User: The target is a bacterial cytotoxic translational repressor of a toxin-antitoxin stability system: MPAKVPPFKLQFETIFLESYSRLKPTEQKVIDKAVRRLTTNPRHPSLAIHKAKNAEGKYAEGGNDVFIAYASKSLRVTFEYGPKPGMIAFRNCGYHETCERKI

The starting nanobody, numbered sequentially along its chain, is: QVQLQESGGGLVQAGGSLRLSCAASGTILSTRLSGWYRQAPGKEREFVATIDDDGRLQYADSVKGRFTISRDNAKNTVYLQMNSLKPEDTAVYYCAVQLSRVGVRMYWGQGTQVTVSS

Here is the predicted structure of the unmutated complex.
Amino acid sequence: MPAKVPPFKLQFETIFLESYSRLKPTEQKVIDKAVRRLTTNPRHPSLAIHKAKNAEGKYAEGGNDVFIAYASKSLRVTFEYGPKPGMIAFRNCGYHETCERKI
Amino acid sequence: QVQLQESGGGLVQAGGSLRLSCAASGTILSTRLSGWYRQAPGKEREFVATIDDDGRLQYADSVKGRFTISRDNAKNTVYLQMNSLKPEDTAVYYCAVQLSRVGVRMYWGQGTQVTVSS
């Protein structure tokens, strides 16, 4: 019987969903994989998560920090921990430049 | 295996109201997020309103205070009450759902036309 950390409950900002809808189907699959990895294991090495330097988040649960994860070399996901323990709030996704414009 | 059917669209004068409905068939207990998007001719599809499984509401700035999203879980139906309609609200309105067991993917209805005349 494998020991598992309970998966995070997900929340999605409207900007994330809008950005996602504009991606090609192949790029959407890359984002889907990153979201799934974040949900079950934010420490997954491929995510290379780091704190955004010039962004302030909404939720004290995550220290008001915004985080960036790699979905691929060119694609990113931005998120916060929160609003409650065990939750991730996804903020935006897309190509590096586009995602940073509205982190 | 989810099917969405929008209804309630039509022609209405500016200042009027319409109530859109979206009936979902298939799995009602696995929905993470339901919502409405719209697309005017020659424009990109844009977000209008969403409601998630915790009851969290999100609205586009252009519709806040005029539109209200709600959900009836017993009927597996999501509603959009549209008040104080303006000609710029003219668009095809699409119902969309995100299933809990599927990542980000949204399932879309076929759309219903809303036309607001001045």

Advisor: All structures and changes in binding discussed here are predictions, not measurements.

User: What does Leu33→Met/Gln58→Ala do to the nanobody? Leu33 in CDR1 rests on target Leu17, while Gln58 in CDR2 touches target Thr14 and hydrogen-bonds to the Phe12 backbone.

Advisor: The design scores far below the starting reference, with no reliable binding pose. Alanine cannot make that hydrogen bond, a plausible cost, though methionine may contribute.

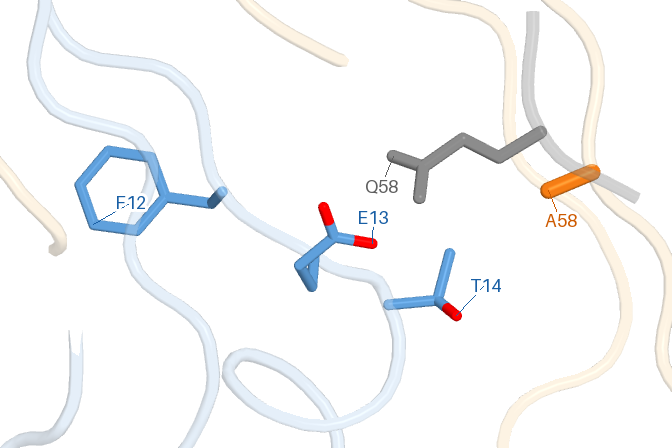
Gln58→Ala beside target Phe12, Glu13 and Thr14, with the old side chain gray, the new one orange and target residues blue. Throughout, dashed lines are the polar contacts of just the one model drawn; a bond that most other predictions lack is treated as absent in the text.

User: And Arg32→Tyr/Val104→Leu? Arg32 in CDR1 lies against target Leu10 and Phe12; Val104 in CDR3 sits among target Phe12, Phe16, Tyr20 and Val35.

Advisor: Predicted affinity falls sharply, and the nanobody's placement becomes uncertain. Leucine may be too long for that hydrophobic pocket, or tyrosine may fit poorly where flexible arginine lay.

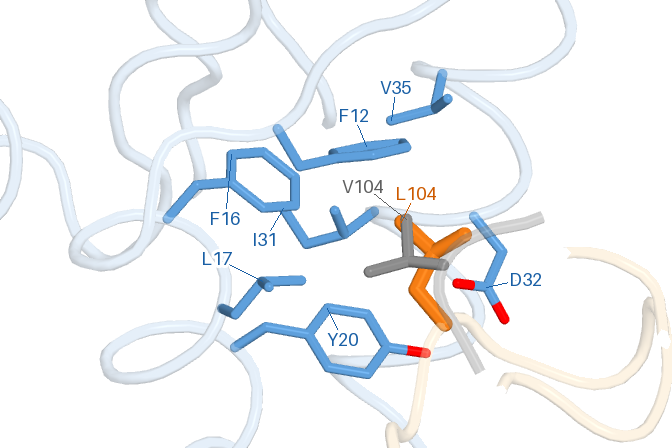
Val104→Leu among target Phe12, Phe16, Tyr20 and Val35.

User: What about Leu33→Met/Asp53→Ala? Leu33 contacts target Leu17, and Asp53 in CDR2 forms a salt bridge with target Lys9.

Advisor: The modelled interface deteriorates. Met33 only grazes Leu17, and Ala53 has no lasting partner. The framework gains contacts with target Glu18 and Arg22, but binder Arg56 and Gln58 lose their polar links to target Glu13 and Phe12, suggesting a loosened CDR2.

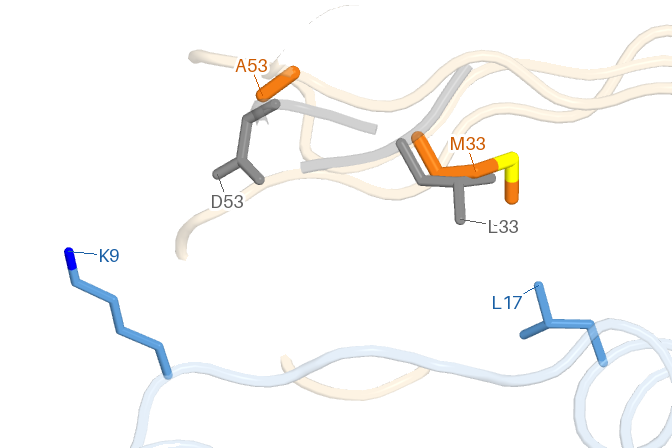
Leu33→Met/Asp53→Ala with target Lys9 and Leu17.

User: How does Leu33→Ile/Gln98→Thr fare? Leu33 meets target Leu17, and Gln98 in CDR3 leans on target Phe12.

Advisor: It scores below the reference. Ile33 reaches both Phe12 and Leu17, but Thr98 seems too short to hold Phe12. New contacts around target Tyr20 to Arg22 apparently fail to offset losing the binder's Asp53 salt bridge and Gln58 hydrogen bond.

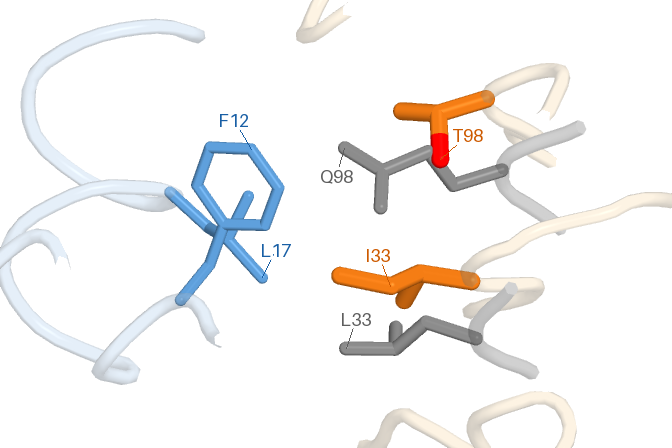
Leu33→Ile/Gln98→Thr with target Phe12 and Leu17.

User: Consider Arg56→Leu/Gln98→Phe. Arg56 in CDR2 touches target Gln11 and pairs with Glu13, though close to the likewise positive Lys58. Gln98 contacts target Phe12.

Advisor: This is computed to be strongly unfavorable, and no dependable pose emerges. Leucine removes the charge repulsion but also the salt bridge, probably a poor trade on this polar patch. Phenylalanine could also crowd the interface.

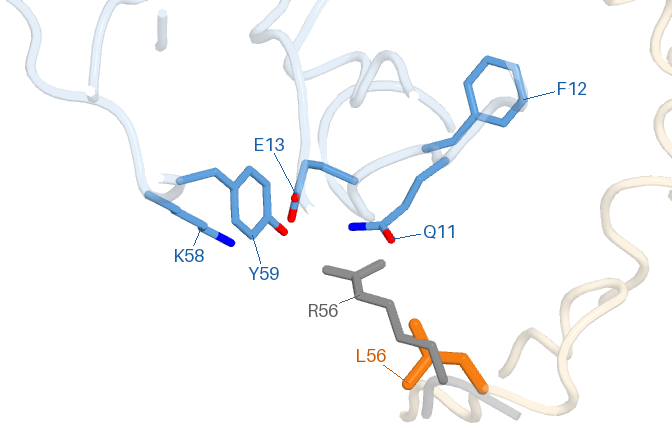
Arg56→Leu near target Gln11, Glu13 and Lys58.

User: What happens with Gln58→Asn/Val104→Ala? Gln58 bonds to the target's Phe12 backbone, and Val104 occupies the hydrophobic pocket.

Advisor: Predicted affinity falls. Asn58 loses that bond and hardly reaches target Thr14. Ala104 keeps the pocket's three aromatic residues but loses Val35. Although the CDR3 backbone gains hydrogen bonds to target Asp32, both side chains may be too short.

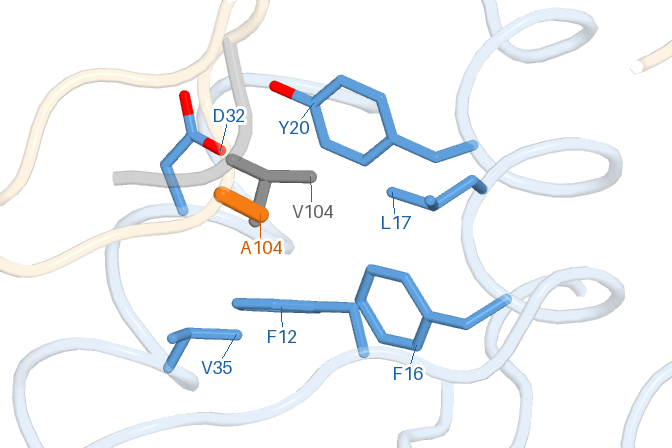
Val104→Ala among target Phe12, Phe16, Tyr20, Asp32 and Val35.

User: And Asp52→Gln/Asp54→Glu, both in CDR2? Asp52 just brushes target Gln11, and Asp54 pairs with target Lys9.

Advisor: The pair is predicted to destabilize the complex. Gln52 contacts target Phe12 and bonds to its backbone, while Glu54 bridges target Lys9 and Lys84. Binder Asp53 loses its own bridge to Lys9, but the contacts do not clearly explain the decline.

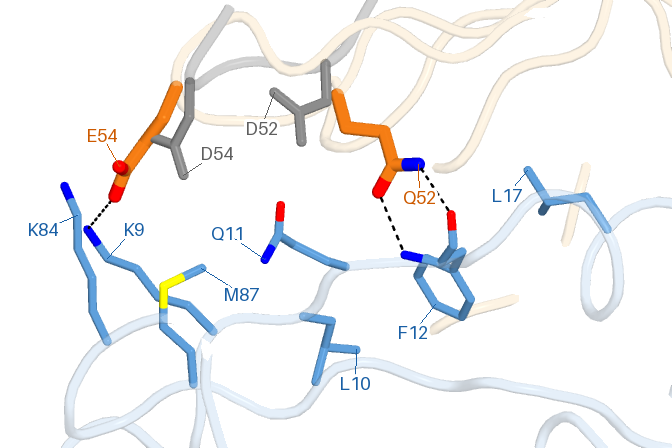
Asp52→Gln/Asp54→Glu with target Lys9, Gln11, Phe12 and Lys84.

User: What of Val102→Gly/Val104→Pro in CDR3? Val102 has no persistent target contact, and Val104 sits in the pocket.

Advisor: The modelled interface improves, making this the new reference. Pro104 keeps all of valine's partners and adds target Asp32, while binder Arg105 gains a hydrogen bond to target Gln28. Gly102 remains clear of the target. Proline's compact ring may suit the pocket while glycine lets the loop bend, but their contributions cannot be separated.

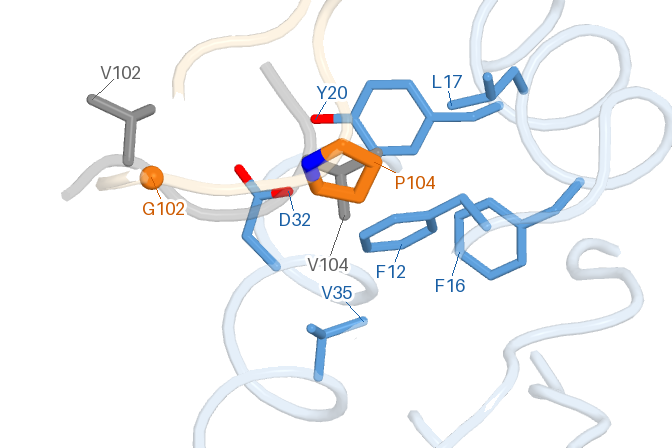
Val102→Gly/Val104→Pro with target Phe12, Phe16, Tyr20, Asp32 and Val35.

User: From there, what does Leu33→Phe/Pro104→Glu do? Leu33 now lightly touches target Phe12 and Leu17, and Pro104 fills the pocket.

Advisor: Predicted affinity drops steeply, with no trustworthy pose. Glutamate would bury a negative charge among hydrophobic residues and beside target Asp32, which is probably costly. The bulk of Phe33 may also matter.

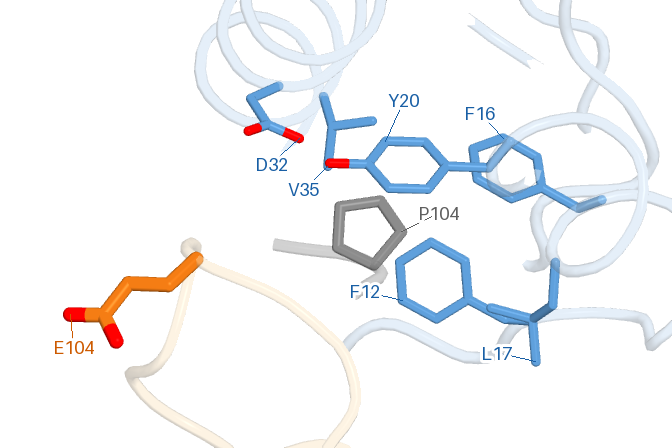
Pro104→Glu overlaid on the reference pose, among target Phe12, Phe16, Tyr20 and Asp32.

User: And Gln98→Val/Pro104→Trp? Both existing residues touch target Phe12, with proline also contacting the rest of the pocket.

Advisor: The design scores far below the reference. The nanobody shifts, leaving Trp104 against target Leu10 and Arg36 and Val98 without a steady partner. Binder Arg32 loses Phe12, and Arg56 loses its salt bridge. Tryptophan is probably too large for the pocket.

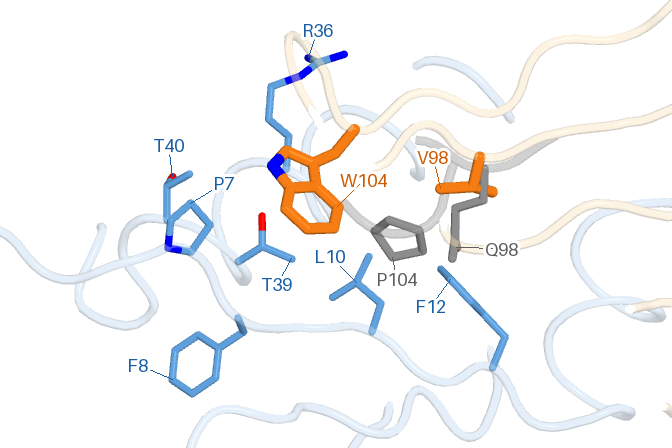
Gln98→Val/Pro104→Trp with the old binder overlaid on the new pose, near target Leu10, Phe12 and Arg36.

User: How about Asp52→His/Arg56→Tyr? Asp52 scarcely meets target Gln11, while Arg56 pairs with target Glu13 close to target Lys58.

Advisor: These changes are predicted to stabilize the complex, and the design becomes the reference. His52 lies against target Gln11 and Phe12 and bonds to the Phe12 backbone. Tyr56 rests on Gln11 and Glu13 and hydrogen-bonds to both Glu13 and Lys58. Binder Asp54 trades its salt bridge for a hydrogen bond to Gln11. Polar rings plausibly combine packing with hydrogen bonding here, without arginine's repulsion from Lys58.

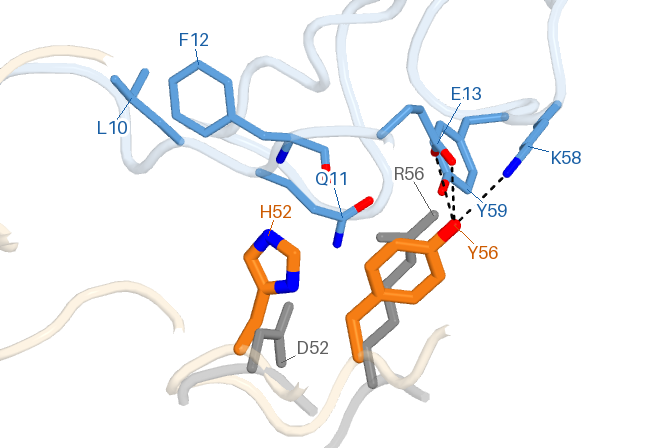
Asp52→His/Arg56→Tyr with target Gln11, Phe12, Glu13 and Lys58.

User: What follows from Leu33→His/His52→Leu? Leu33 now sits against target Phe12 and Leu17, and His52 bonds to the Phe12 backbone.

Advisor: The modelled interface deteriorates severely, leaving the pose unresolved. The swap puts a polar ring on a hydrophobic surface and a nonpolar side chain where a hydrogen bond was; either could be responsible.

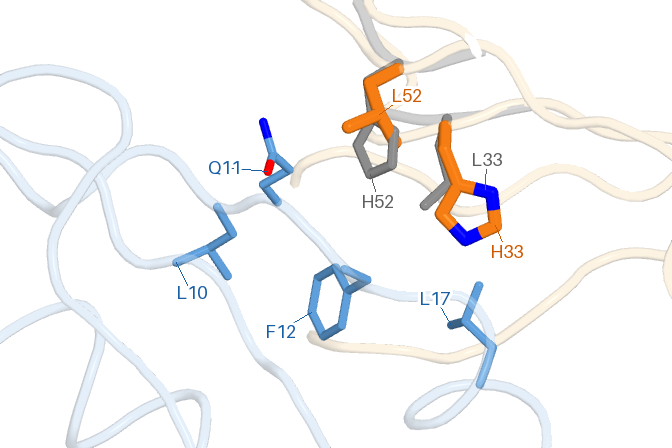
Leu33→His/His52→Leu overlaid on the reference pose, near target Gln11, Phe12 and Leu17.

User: And Arg32→Gly/Leu33→Val? Together, the existing residues cover target Leu10, Phe12 and Leu17.

Advisor: This is computed to be highly unfavorable, with no convincing placement. Removing one side chain and shortening its neighbor probably strips much of CDR1's packing, and glycine may loosen the loop.

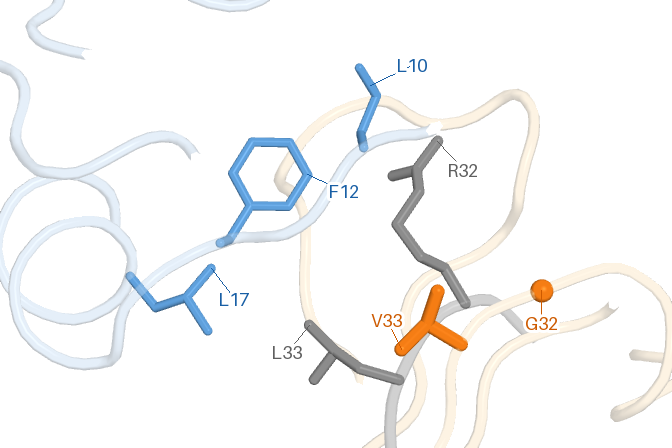
Arg32→Gly/Leu33→Val with target Leu10, Phe12 and Leu17.

User: What about His52→Asp/Arg105→Ser? His52 engages target Gln11 and Phe12, and Arg105 hydrogen-bonds to target Gln28.

Advisor: It scores far below the reference, and no pose is well supported. Aspartate hardly reached the target in earlier designs, and serine is probably too short for Gln28, so two anchors may go at once.

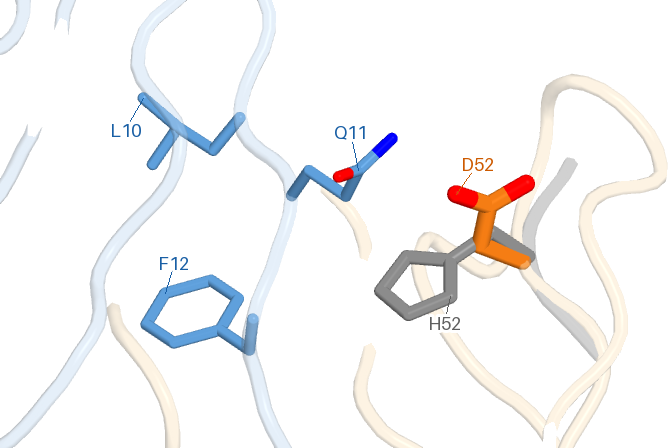
His52→Asp overlaid on the reference pose, near target Leu10, Gln11 and Phe12.

User: How does Arg32→Ser/Tyr56→Leu compare? Arg32 rests on target Leu10 and Phe12, and Tyr56 bonds to target Glu13 and Lys58.

Advisor: Predicted affinity falls a long way, and the binding geometry is uncertain. Serine lacks arginine's long packing surface, and leucine cannot replace tyrosine's hydrogen bonds. Both losses could count.

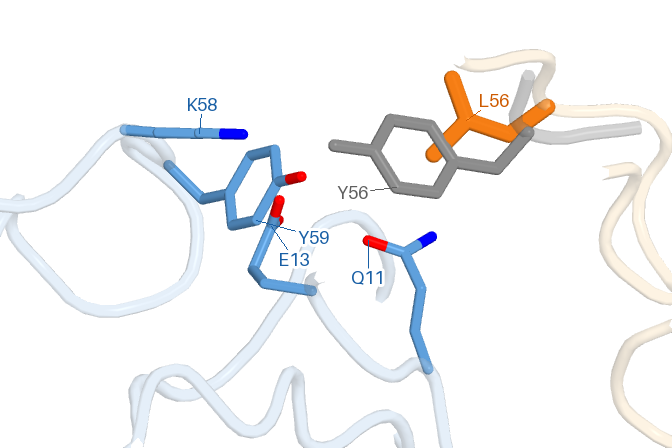
Tyr56→Leu overlaid on the reference pose, near target Gln11, Glu13 and Lys58.

User: And Leu33→Met/Tyr56→Arg? Leu33 contacts target Phe12 and Leu17, while Tyr56 spans target Gln11, Glu13 and Lys58.

Advisor: The pair is predicted to destabilize the complex greatly. Met33 only skims Leu17, and Arg56 bonds to Gln11 without regaining its Glu13 salt bridge. Binder His52 loses its backbone bond, and Asp53 its salt bridge. Tyr56 may help position its neighbors, although methionine confounds that reading.

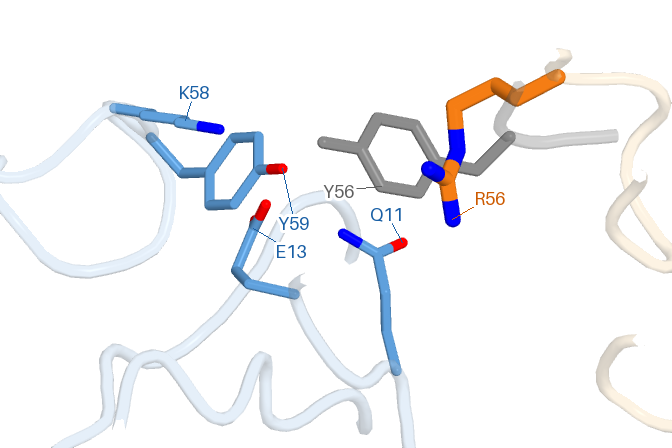
Tyr56→Arg near target Gln11, Glu13 and Lys58.

User: What does His52→Asp/Arg105→Gly do? His52 holds target Gln11 and Phe12, and Arg105 reaches target Gln28.

Advisor: The modelled interface deteriorates sharply. The pose moves, neither new residue keeps a stable contact, and binder Leu33 and Asp54 lose contacts too. This suggests that one or both replaced side chains help orient the nanobody.

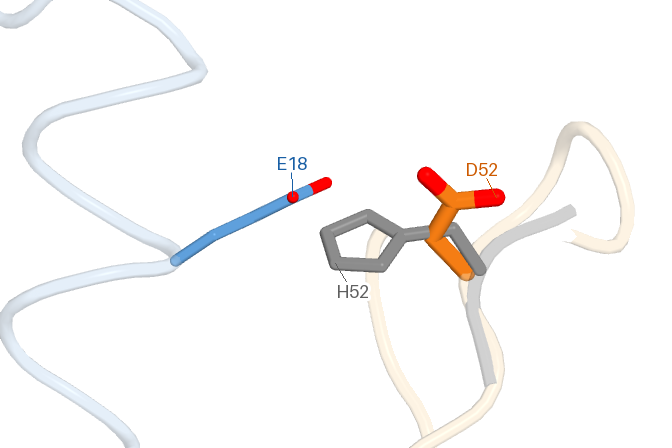
His52→Asp with the old binder overlaid on the new pose, near target Glu18.

User: Which design is best overall, and what does this target want?

Advisor: The best carries Asp52→His/Arg56→Tyr/Val102→Gly/Val104→Pro and scores far above the start, with a confidently predicted interface: QVQLQESGGGLVQAGGSLRLSCAASGTILSTRLSGWYRQAPGKEREFVATIHDDGYLQYADSVKGRFTISRDNAKNTVYLQMNSLKPEDTAVYYCAVQLSRGGPRMYWGQGTQVTVSS

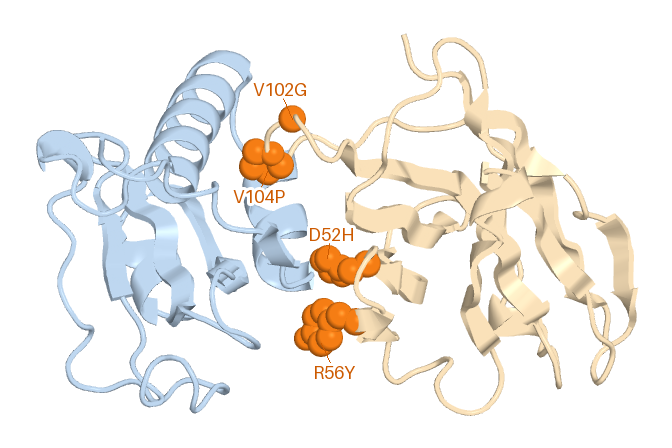
The whole final complex, with the target pale blue, the binder pale orange and the side chains that differ from the start as orange spheres.

The predictions favor a binder built around target Phe12. Binder Arg32, Leu33 and Gln98 cover it and its hydrophobic neighbors, while a compact, nonpolar residue at 104, best seen as proline alongside Gly102, fills the adjoining pocket. Binder Arg105 adds a long polar reach to target Gln28.

In CDR2, they favor polar rings at 52 and 56 and glutamine at 58, hydrogen-bonding to the target's Phe12 backbone, Glu13 and Lys58, with an acidic residue at 53 facing target Lys9.

The changes to avoid appear to be bulk or charge at 104, leucine at 52 or 56, and shorter side chains at 32, 58, 98 or 105. No design replacing Leu33 scores above its reference either. Because every change comes paired with another, these single-position preferences remain inferences.